Designing a Minibinder Against a Bacillaceae Phycobilisome Protein

The target is a phycobilisome protein from Bacillaceae, possibly a single domain of it: MENKYKSVIDEAVVKLYDRYPELDEKYGEAGRKKCYEDNIHHFNYLESAADVGESKVFSDYALWLNSVLVSRGMKSDHLIDNFNCIMESLEETGVEKGEAFKLYLKQAIEAIQSADREEPTSS

The starting binder has 64 residues: FIPFSPEEKHPNGQISLNFARSLLESGRKEKARILAERLIERNPEFFSEEQLEQLREIIREALQ

This is the structural model for those sequences.
């Protein structure tokens, strides 16, 4: 798929797998392909949020995604650091709307961290 | 890292659809139209066929 954010996404995925090399061991090439696809979804929602000037468009998507990944045994840290890697890549590349995207990513990280504090496990 | 099922995707679709509807109902017709158009264009796999039709209805009402 041709995506105008391909370069930013490619860099972000490399950064993420440098930070979490065990993802390659655990999920293999299929997992890496899925990670690229997830990052395409991230940018689809970031662009829509920017088009209407509403951060909630991205934050709601991020909260949903994190809840699904956590229910499958992943940690919020994985998605949070995916978003951190995107912000680093945006800073390095200087794409149009990059400042808005970074703001939305930061707000989504805060929403995830806030939800983690408000959902204590029993015991 | 693991593919999502439609049953996992459609709740996300419903959340964004609800927000588009709230924009329309609060009188922000242009934002509601743009958001609904972008959701159909960029993320159709997150919506059932009925949800896609509801997005189309938001667009039509916003253009009245």
């Amino acid at each position: 798929m041709e995506n105008k954010y391909k370069s930013v996404i490619d860099e972000a995925v490399v950064k993420l797998y440098d930070r979490y090399p065990e993802l390659d061991e655990k999920y293999g090439e299929a997992g890496r392909k899925k990670c690229y696809e997830d990052n395409i979804h991230h940018f689809n929602y970031l662009e829509s949020a920017a088009d209407v000037g509403e951060s909630k468009v991205f934050s709601d998507y991020a909260l949903w995604l994190n809840s699904v990944l956590v229910s499958r045994g992943m940690k919020s840290d994985h998605l949070i650091d995916n978003f951190n890697c995107i912000m680093e890549s945006l800073e390095e590349t200087g794409v149009e709307k990059g400042e808005a995207f970074k703001l939305y990513l930061k707000q989504a990280i805060e929403a995830i961290q806030s939800a983690d504090r408000e959902e204590p496990t029993s015991s | 890292f693991i593919p999502f099922s439609p049953e996992e995707k459609h709740p996300n679709g419903q959340i964004s659809l609800n927000f588009a509807r709230s924009l329309l109902e609060s009188g922000r017709k242009e934002k509601a139209r743009i958001l609904a158009e972008r959701l159909i264009e960029r993320n159709p796999e997150f919506f059932s066929e009925e949800q896609l039709e509801q997005l189309r209805e938001i667009i039509r009402e916003a253009l009245q």

The site is mostly helical. The binder's opening loop lies among target Tyr27, Val68, Arg72 and Met74. Its first helix crosses target Trp64, Tyr45 and Val57, and its second runs past target Val52, Asp51 and Glu47. All structures and binding effects here come from computation, not measurement. Each step alters the working design, the best one so far.

The first step makes two changes to the binder, Ile2→Phe and Asn12→Phe. Ile2, in the opening loop, touches target Arg72, while Asn12, in the first helix, hydrogen-bonds to target Tyr45 and rests on Trp64. Is the result better, worse or equivalent? Worse, by prediction, so both are dropped. Phe2 reaches target Tyr27, Leu69 and Met74, and Phe12 meets Tyr45, Asp60, Tyr61 and Trp64, but each position loses a hydrogen bond. The rings may crowd the interface, though neither can be blamed alone.

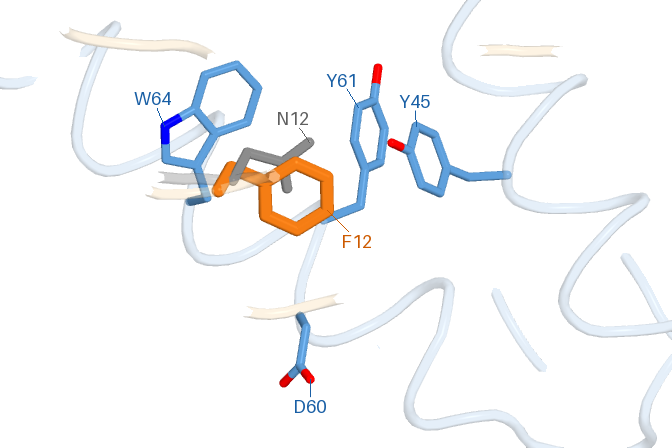
Asn12→Phe beside target Tyr45, Asp60, Tyr61 and Trp64, with the old side chain gray, the new one orange and target residues blue. The close-ups each come from a single predicted structure, whose polar contacts are dashed; the discussion ignores those that don't recur across predictions.

Binder Phe4, in the opening loop, lies against target Trp64, Leu65, Val68 and Arg72. Does Phe4→Arg, together with Asn12→Val, damage the interface? No, predicted binding holds, but a tie leaves the working design as it is. Arg4 forms a salt bridge with target Asp38, and Val12 touches Tyr61 and Trp64. The new charge pair may offset the lost packing.

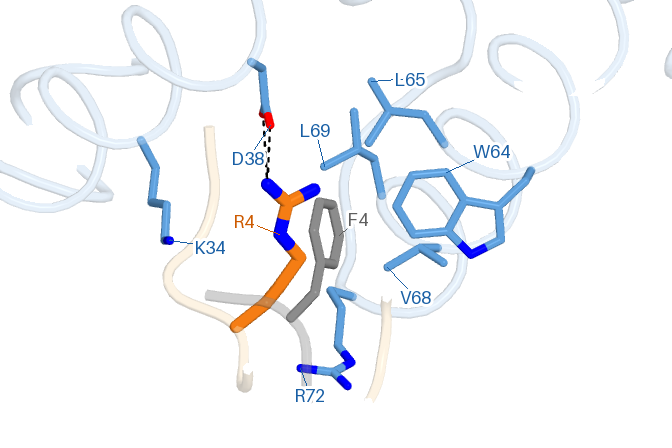
Phe4→Arg among target Asp38, Trp64, Val68 and Arg72.

True or false: Asn12→Met alone, replacing the partner of target Tyr45, strengthens binding? False; computed binding is essentially unchanged. Methionine spreads over target Tyr45, Asp60, Tyr61 and Trp64, while binder Ser16 picks up a hydrogen bond to Tyr45, which perhaps compensates.

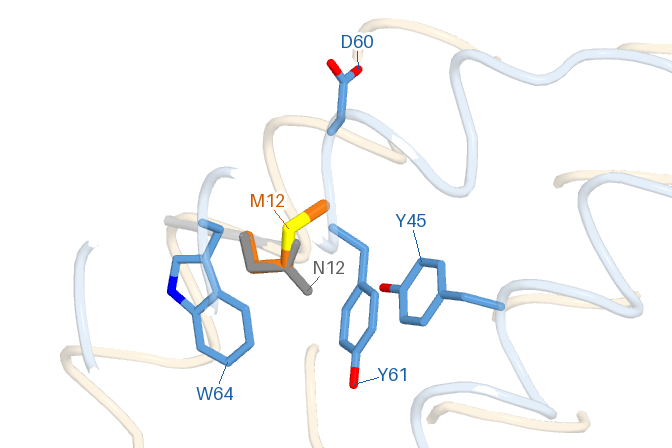
Asn12→Met with target Tyr45, Asp60, Tyr61 and Trp64.

Is Asn12→Tyr, at that same spot by target Tyr45 and Trp64, a gain-of-affinity change? No, it reduces predicted affinity. Tyrosine keeps only the Trp64 contact. Since methionine gives up the same hydrogen bond harmlessly, the likelier trouble is fitting a large, rigid ring here.

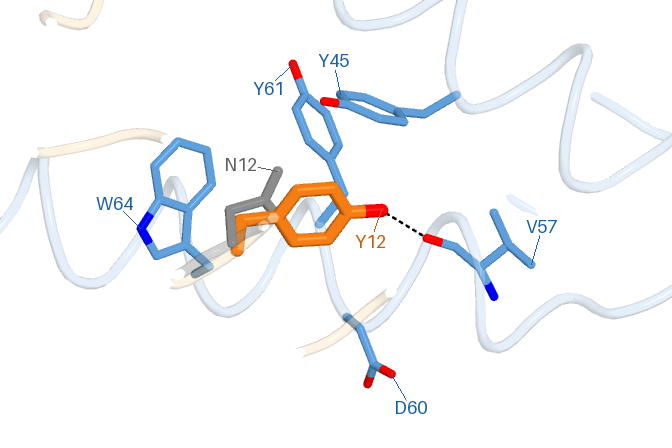
Asn12→Tyr near target Tyr45, Tyr61 and Trp64.

Leu35, in the binder's second helix, touches target Val57. Could you tell me whether Leu35→Ile improves affinity? No, modelled affinity drops, even though isoleucine adds contacts with target Ser48 and Val52. Its branch next to the backbone may suit this helical position less well than leucine's shape does.

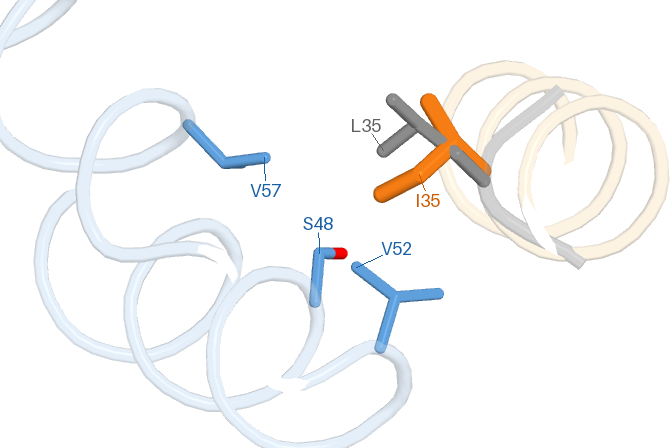
Leu35→Ile facing target Ser48, Val52 and Val57.

Phe4→Tyr adds a hydroxyl to the ring beside target Trp64 and Val68, and Glu45→Gln neutralizes a binder loop residue bonded to target His41. Would this variant bind more weakly or more strongly? Probably neither; the predictions are roughly equal. Tyr4 hydrogen-bonds to target Asp38 but leaves Trp64 and Arg72, possibly an even trade. Gln45 keeps the His41 bond, which apparently needs no negative charge.

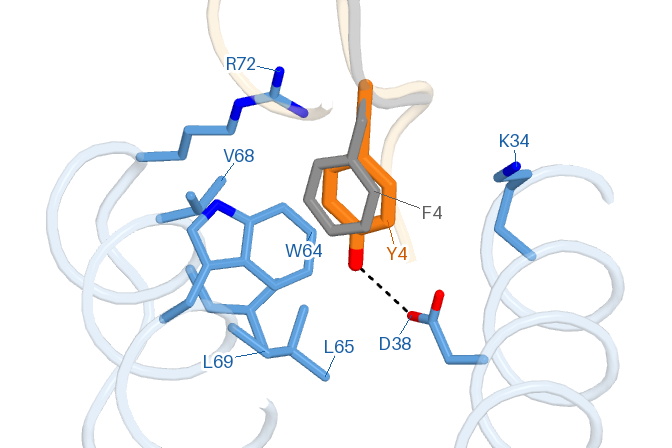
Phe4→Tyr among target Asp38, Trp64, Leu65 and Val68.

Return to binder Leu35 and its contact with target Val57. Is Leu35→Phe better, worse or equivalent? The prediction is worse. Like isoleucine, the ring touches target Ser48, Val52 and Val57. Both replacements touch more and fare worse, suggesting that shape matters here more than reach.

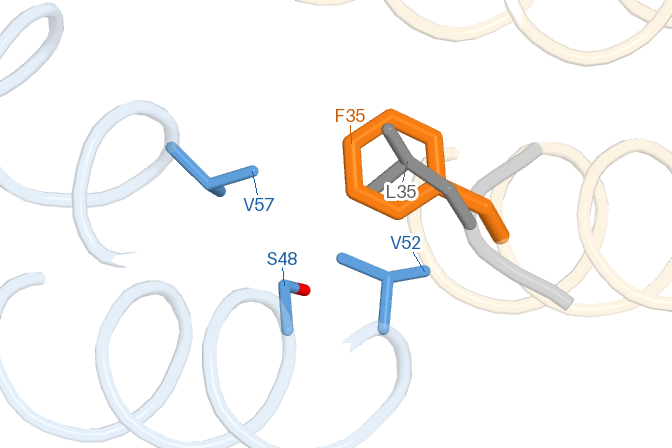
Leu35→Phe facing target Ser48, Val52 and Val57.

Phe4→Ile shrinks the side chain on target Trp64, Leu65, Val68 and Arg72, while Leu39→Phe enlarges a second-helix residue that only grazes target Tyr45. Does the pair damage the interface? No, it is expected to benefit binding, and both changes enter the working design. Ile4 retains target Trp64 and Val68, and Phe39 settles against Tyr45 and Val57. The ring plausibly fills spare hydrophobic space, but this step cannot divide the credit.

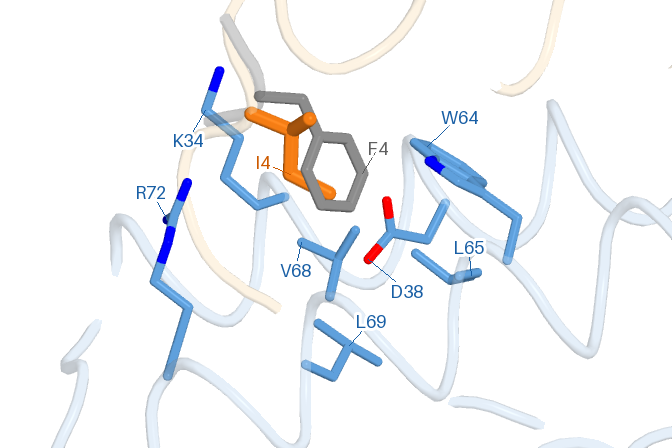
Phe4→Ile among target Trp64, Leu65, Val68 and Arg72.

Phe19, in the binder's first helix, lies across target Glu54, Lys56 and Val57. True or false: Phe19→Asn strengthens binding? False; the prediction hardly moves. Asparagine hydrogen-bonds to target Lys56 and Asp60, so this charged patch seems to accept polar contacts in place of packing.

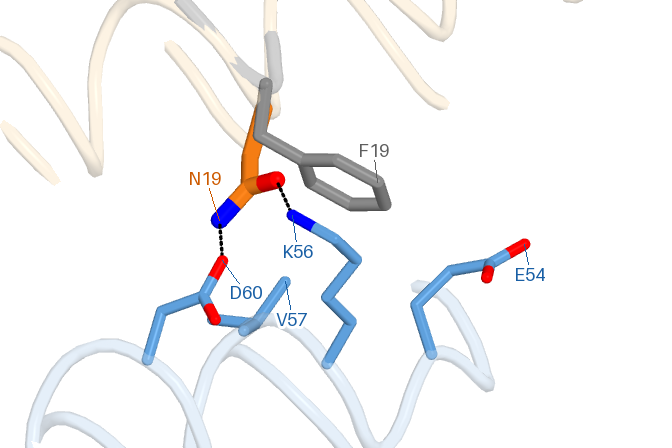
Phe19→Asn with target Glu54, Lys56, Val57 and Asp60.

Binder Pro11, also in the first helix, has no lasting contact with the target. Does Pro11→Arg bring a gain in affinity? Yes, predicted affinity improves, and the change is kept. Arg11 lies against target Trp64, and binder Glu8 gains contact with target Val68. Arginine stacks well on aromatic rings, and removing proline may also steady the helix.

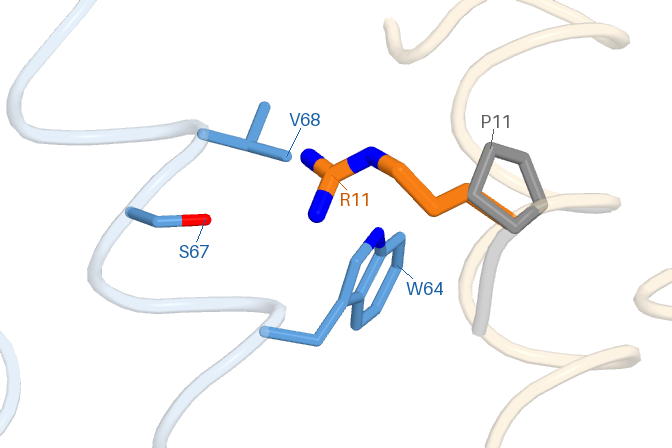
Pro11→Arg beside target Trp64, Ser67 and Val68.

Ser5, in the binder's opening loop, just brushes target Arg72. Can you say whether Ser5→Thr improves affinity? No, computed affinity is steady. Threonine makes the same glancing contact, so its extra methyl group seems to find little to do.

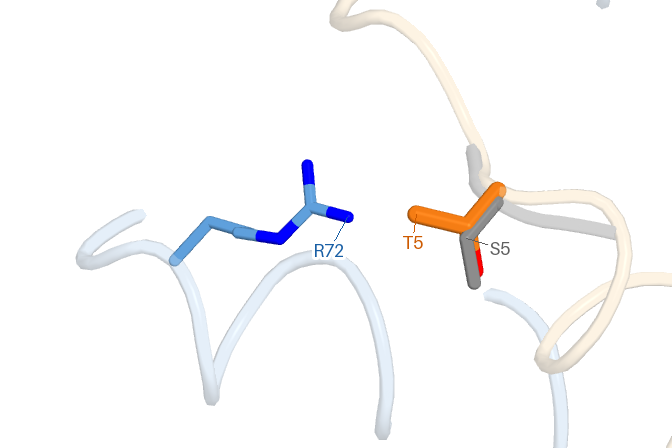
Ser5→Thr near target Arg72.

Asn43, in the loop after the binder's second helix, rests on target Tyr45. Would Asn43→Ser weaken binding or strengthen it? Probably neither, as modelled. Serine still touches Tyr45, suggesting that a smaller side chain is enough.

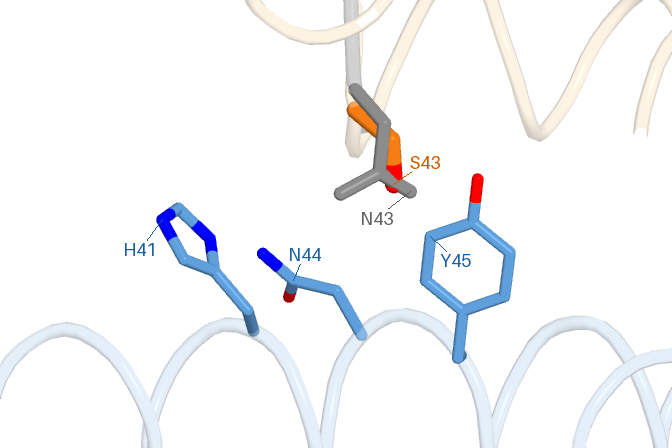
Asn43→Ser with target His41, Asn44 and Tyr45.

Binder Ile2 now sits against target Leu69 and Arg72. Is Ile2→Asp better, worse or equivalent? Equivalent, by prediction. Asp2 gives up that packing and forms a backbone hydrogen bond with Arg72, while binder Phe1 loses contacts with target Leu16, Cys35 and Asp38. The contacts do not explain why these losses cost so little.

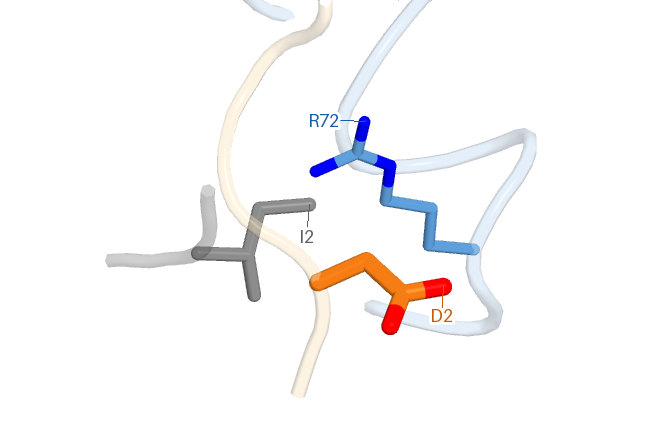
Ile2→Asp near target Arg72, with the old binder laid onto the new pose.

Does Ile2→Pro, replacing the same neighbor of target Leu69 and Arg72, harm the interface? No, it is predicted to help, and it joins the working design. Proline keeps both contacts, adds target Tyr27 and Met74, and makes a backbone hydrogen bond with Lys34. Binder Phe1 also bonds backbone to backbone with target Gly31. Phenylalanine at position 2 reaches the same side chains in a losing pair, so proline's advantage may lie in holding the loop in a suitable shape.

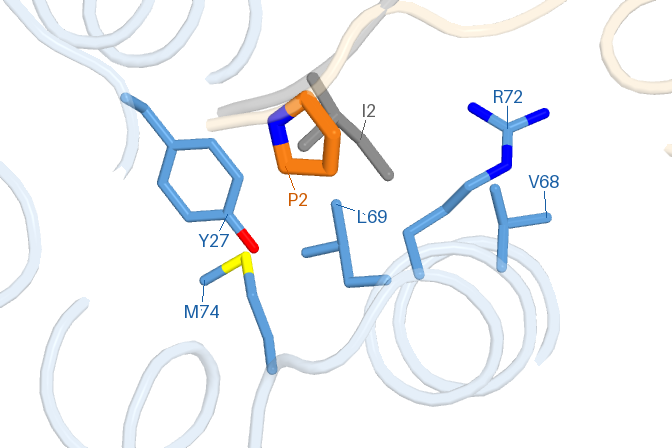
Ile2→Pro among target Tyr27, Leu69, Arg72 and Met74.

Lys31, in the binder's second helix, touches target Val52, hydrogen-bonds to its backbone and forms a salt bridge with Glu54. True or false: Lys31→Gln strengthens binding? False; expected binding stays about level. Glutamine preserves both Val52 interactions, so the salt bridge appears dispensable.

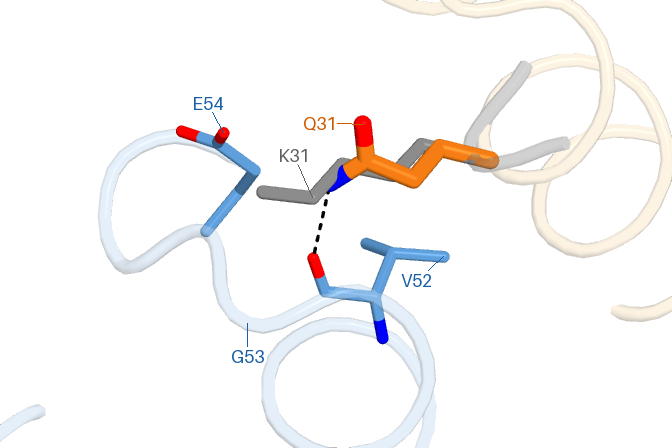
Lys31→Gln beside target Val52, Gly53 and Glu54.

Binder Pro3 makes a backbone hydrogen bond from the opening loop to target Arg72, and binder Asn12 still engages target Tyr45 and Trp64. Do Pro3→Glu and Asn12→Pro together gain affinity? No, predicted affinity falls sharply. Glu3 keeps its bond, but Pro12 loses the one to Tyr45, and binder Glu8 loses its backbone bond with target Trp64. Proline, lacking a backbone amide hydrogen, may distort the first helix, though a looser loop at position 3 could contribute too.

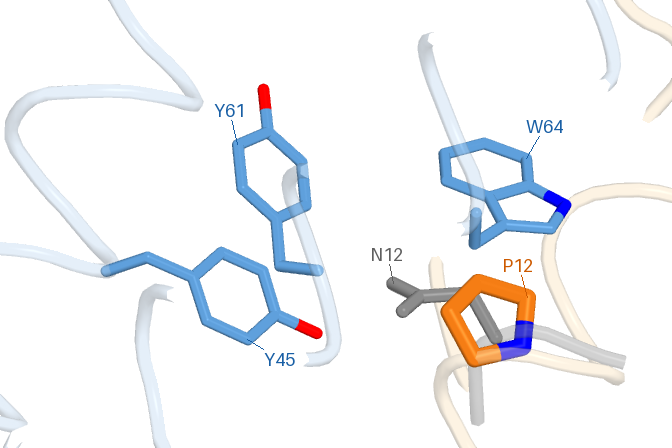
Asn12→Pro with target Tyr45, Tyr61 and Trp64.

Consider binder Phe19 again, on target Glu54, Lys56 and Val57. Would you say Phe19→Ile improves affinity? No, modelled affinity holds steady. Isoleucine exchanges the Glu54 contact for target Asp60, and binder Leu23 reaches Glu54 instead. As with asparagine, the position seems not to need a ring.

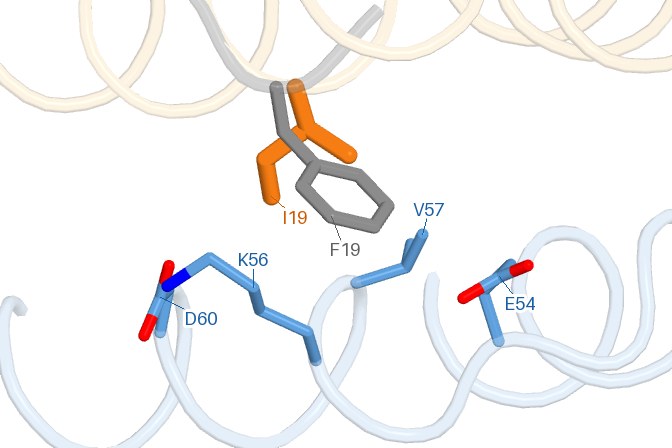
Phe19→Ile with target Glu54, Lys56, Val57 and Asp60.

Glu45→Gly removes the binder side chain that hydrogen-bonds to target His41. Is binding weaker or stronger? Probably neither; the two designs compute as roughly equal. Glycine makes no lasting target contact, which suggests that this bond contributes little.

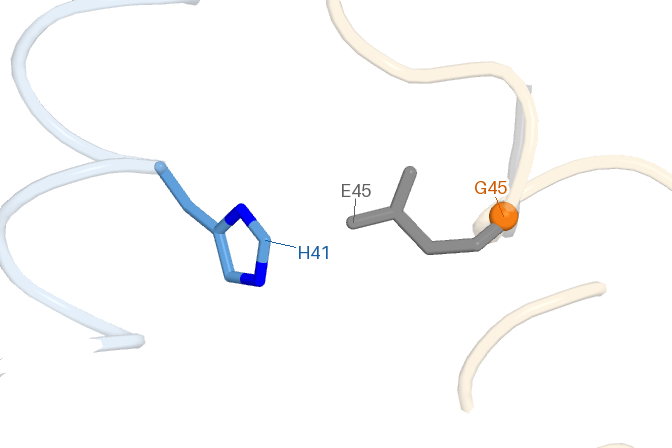
Glu45→Gly near target His41.

Arg38, in the binder's second helix, forms a salt bridge with target Asp51. Is Arg38→Lys better, worse or equivalent? The prediction is equivalent. Lysine only skims target Ser48 and Asp51. Binder Arg42 also pairs with Asp51, which may soften the loss.

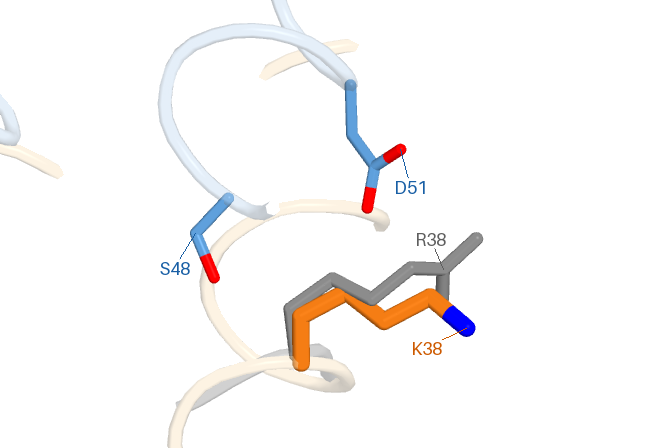
Arg38→Lys near target Ser48 and Asp51.

The best design overall carries Ile2→Pro, Phe4→Ile, Pro11→Arg and Leu39→Phe. It is predicted to bind far better than the start, with a confidently modelled interface. Its sequence is: FPPISPEEKHRNGQISLNFARSLLESGRKEKARILAERFIERNPEFFSEEQLEQLREIIREALQ

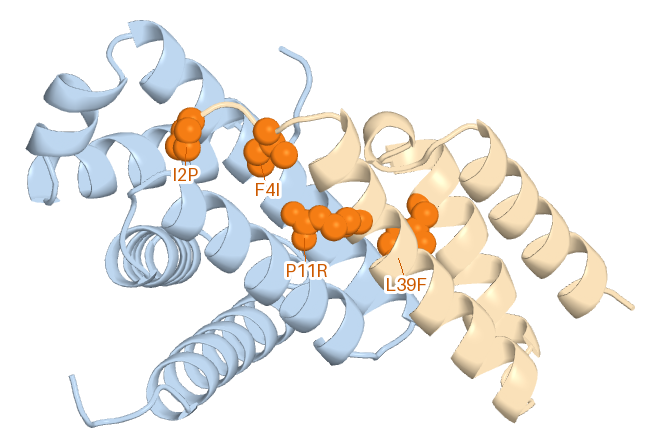
The final complex, with the target pale blue, the binder pale orange and the side chains that differ from the start as orange spheres.

So what does this target want from a binder? The predictions favor a nonpolar opening loop, with Phe1 and a compact, rigid Pro2 against target Leu69 and Met74. They favor arginine at binder position 11 against target Trp64, and the pairing of Ile4, by target Trp64 and Val68, with Phe39, by Tyr45 and Val57. Binder position 35 does best as leucine, and position 12 as asparagine or methionine, with valine tolerated in one pair. Binder Arg42 bridges target Glu47 and Asp51, and binder Phe46 lies on target His41, Tyr45 and Trp64, though for these two and Phe1 the evidence is contacts alone.

Binder positions 5, 19, 31, 38, 43 and 45 accept the replacements tried without predicted gain or loss. The predictions argue against aromatic rings at position 12, isoleucine or phenylalanine at 35, and above all proline at 12 combined with glutamate at 3. They favor side chains that fit their surroundings, since touching more of the target does not by itself improve predicted binding.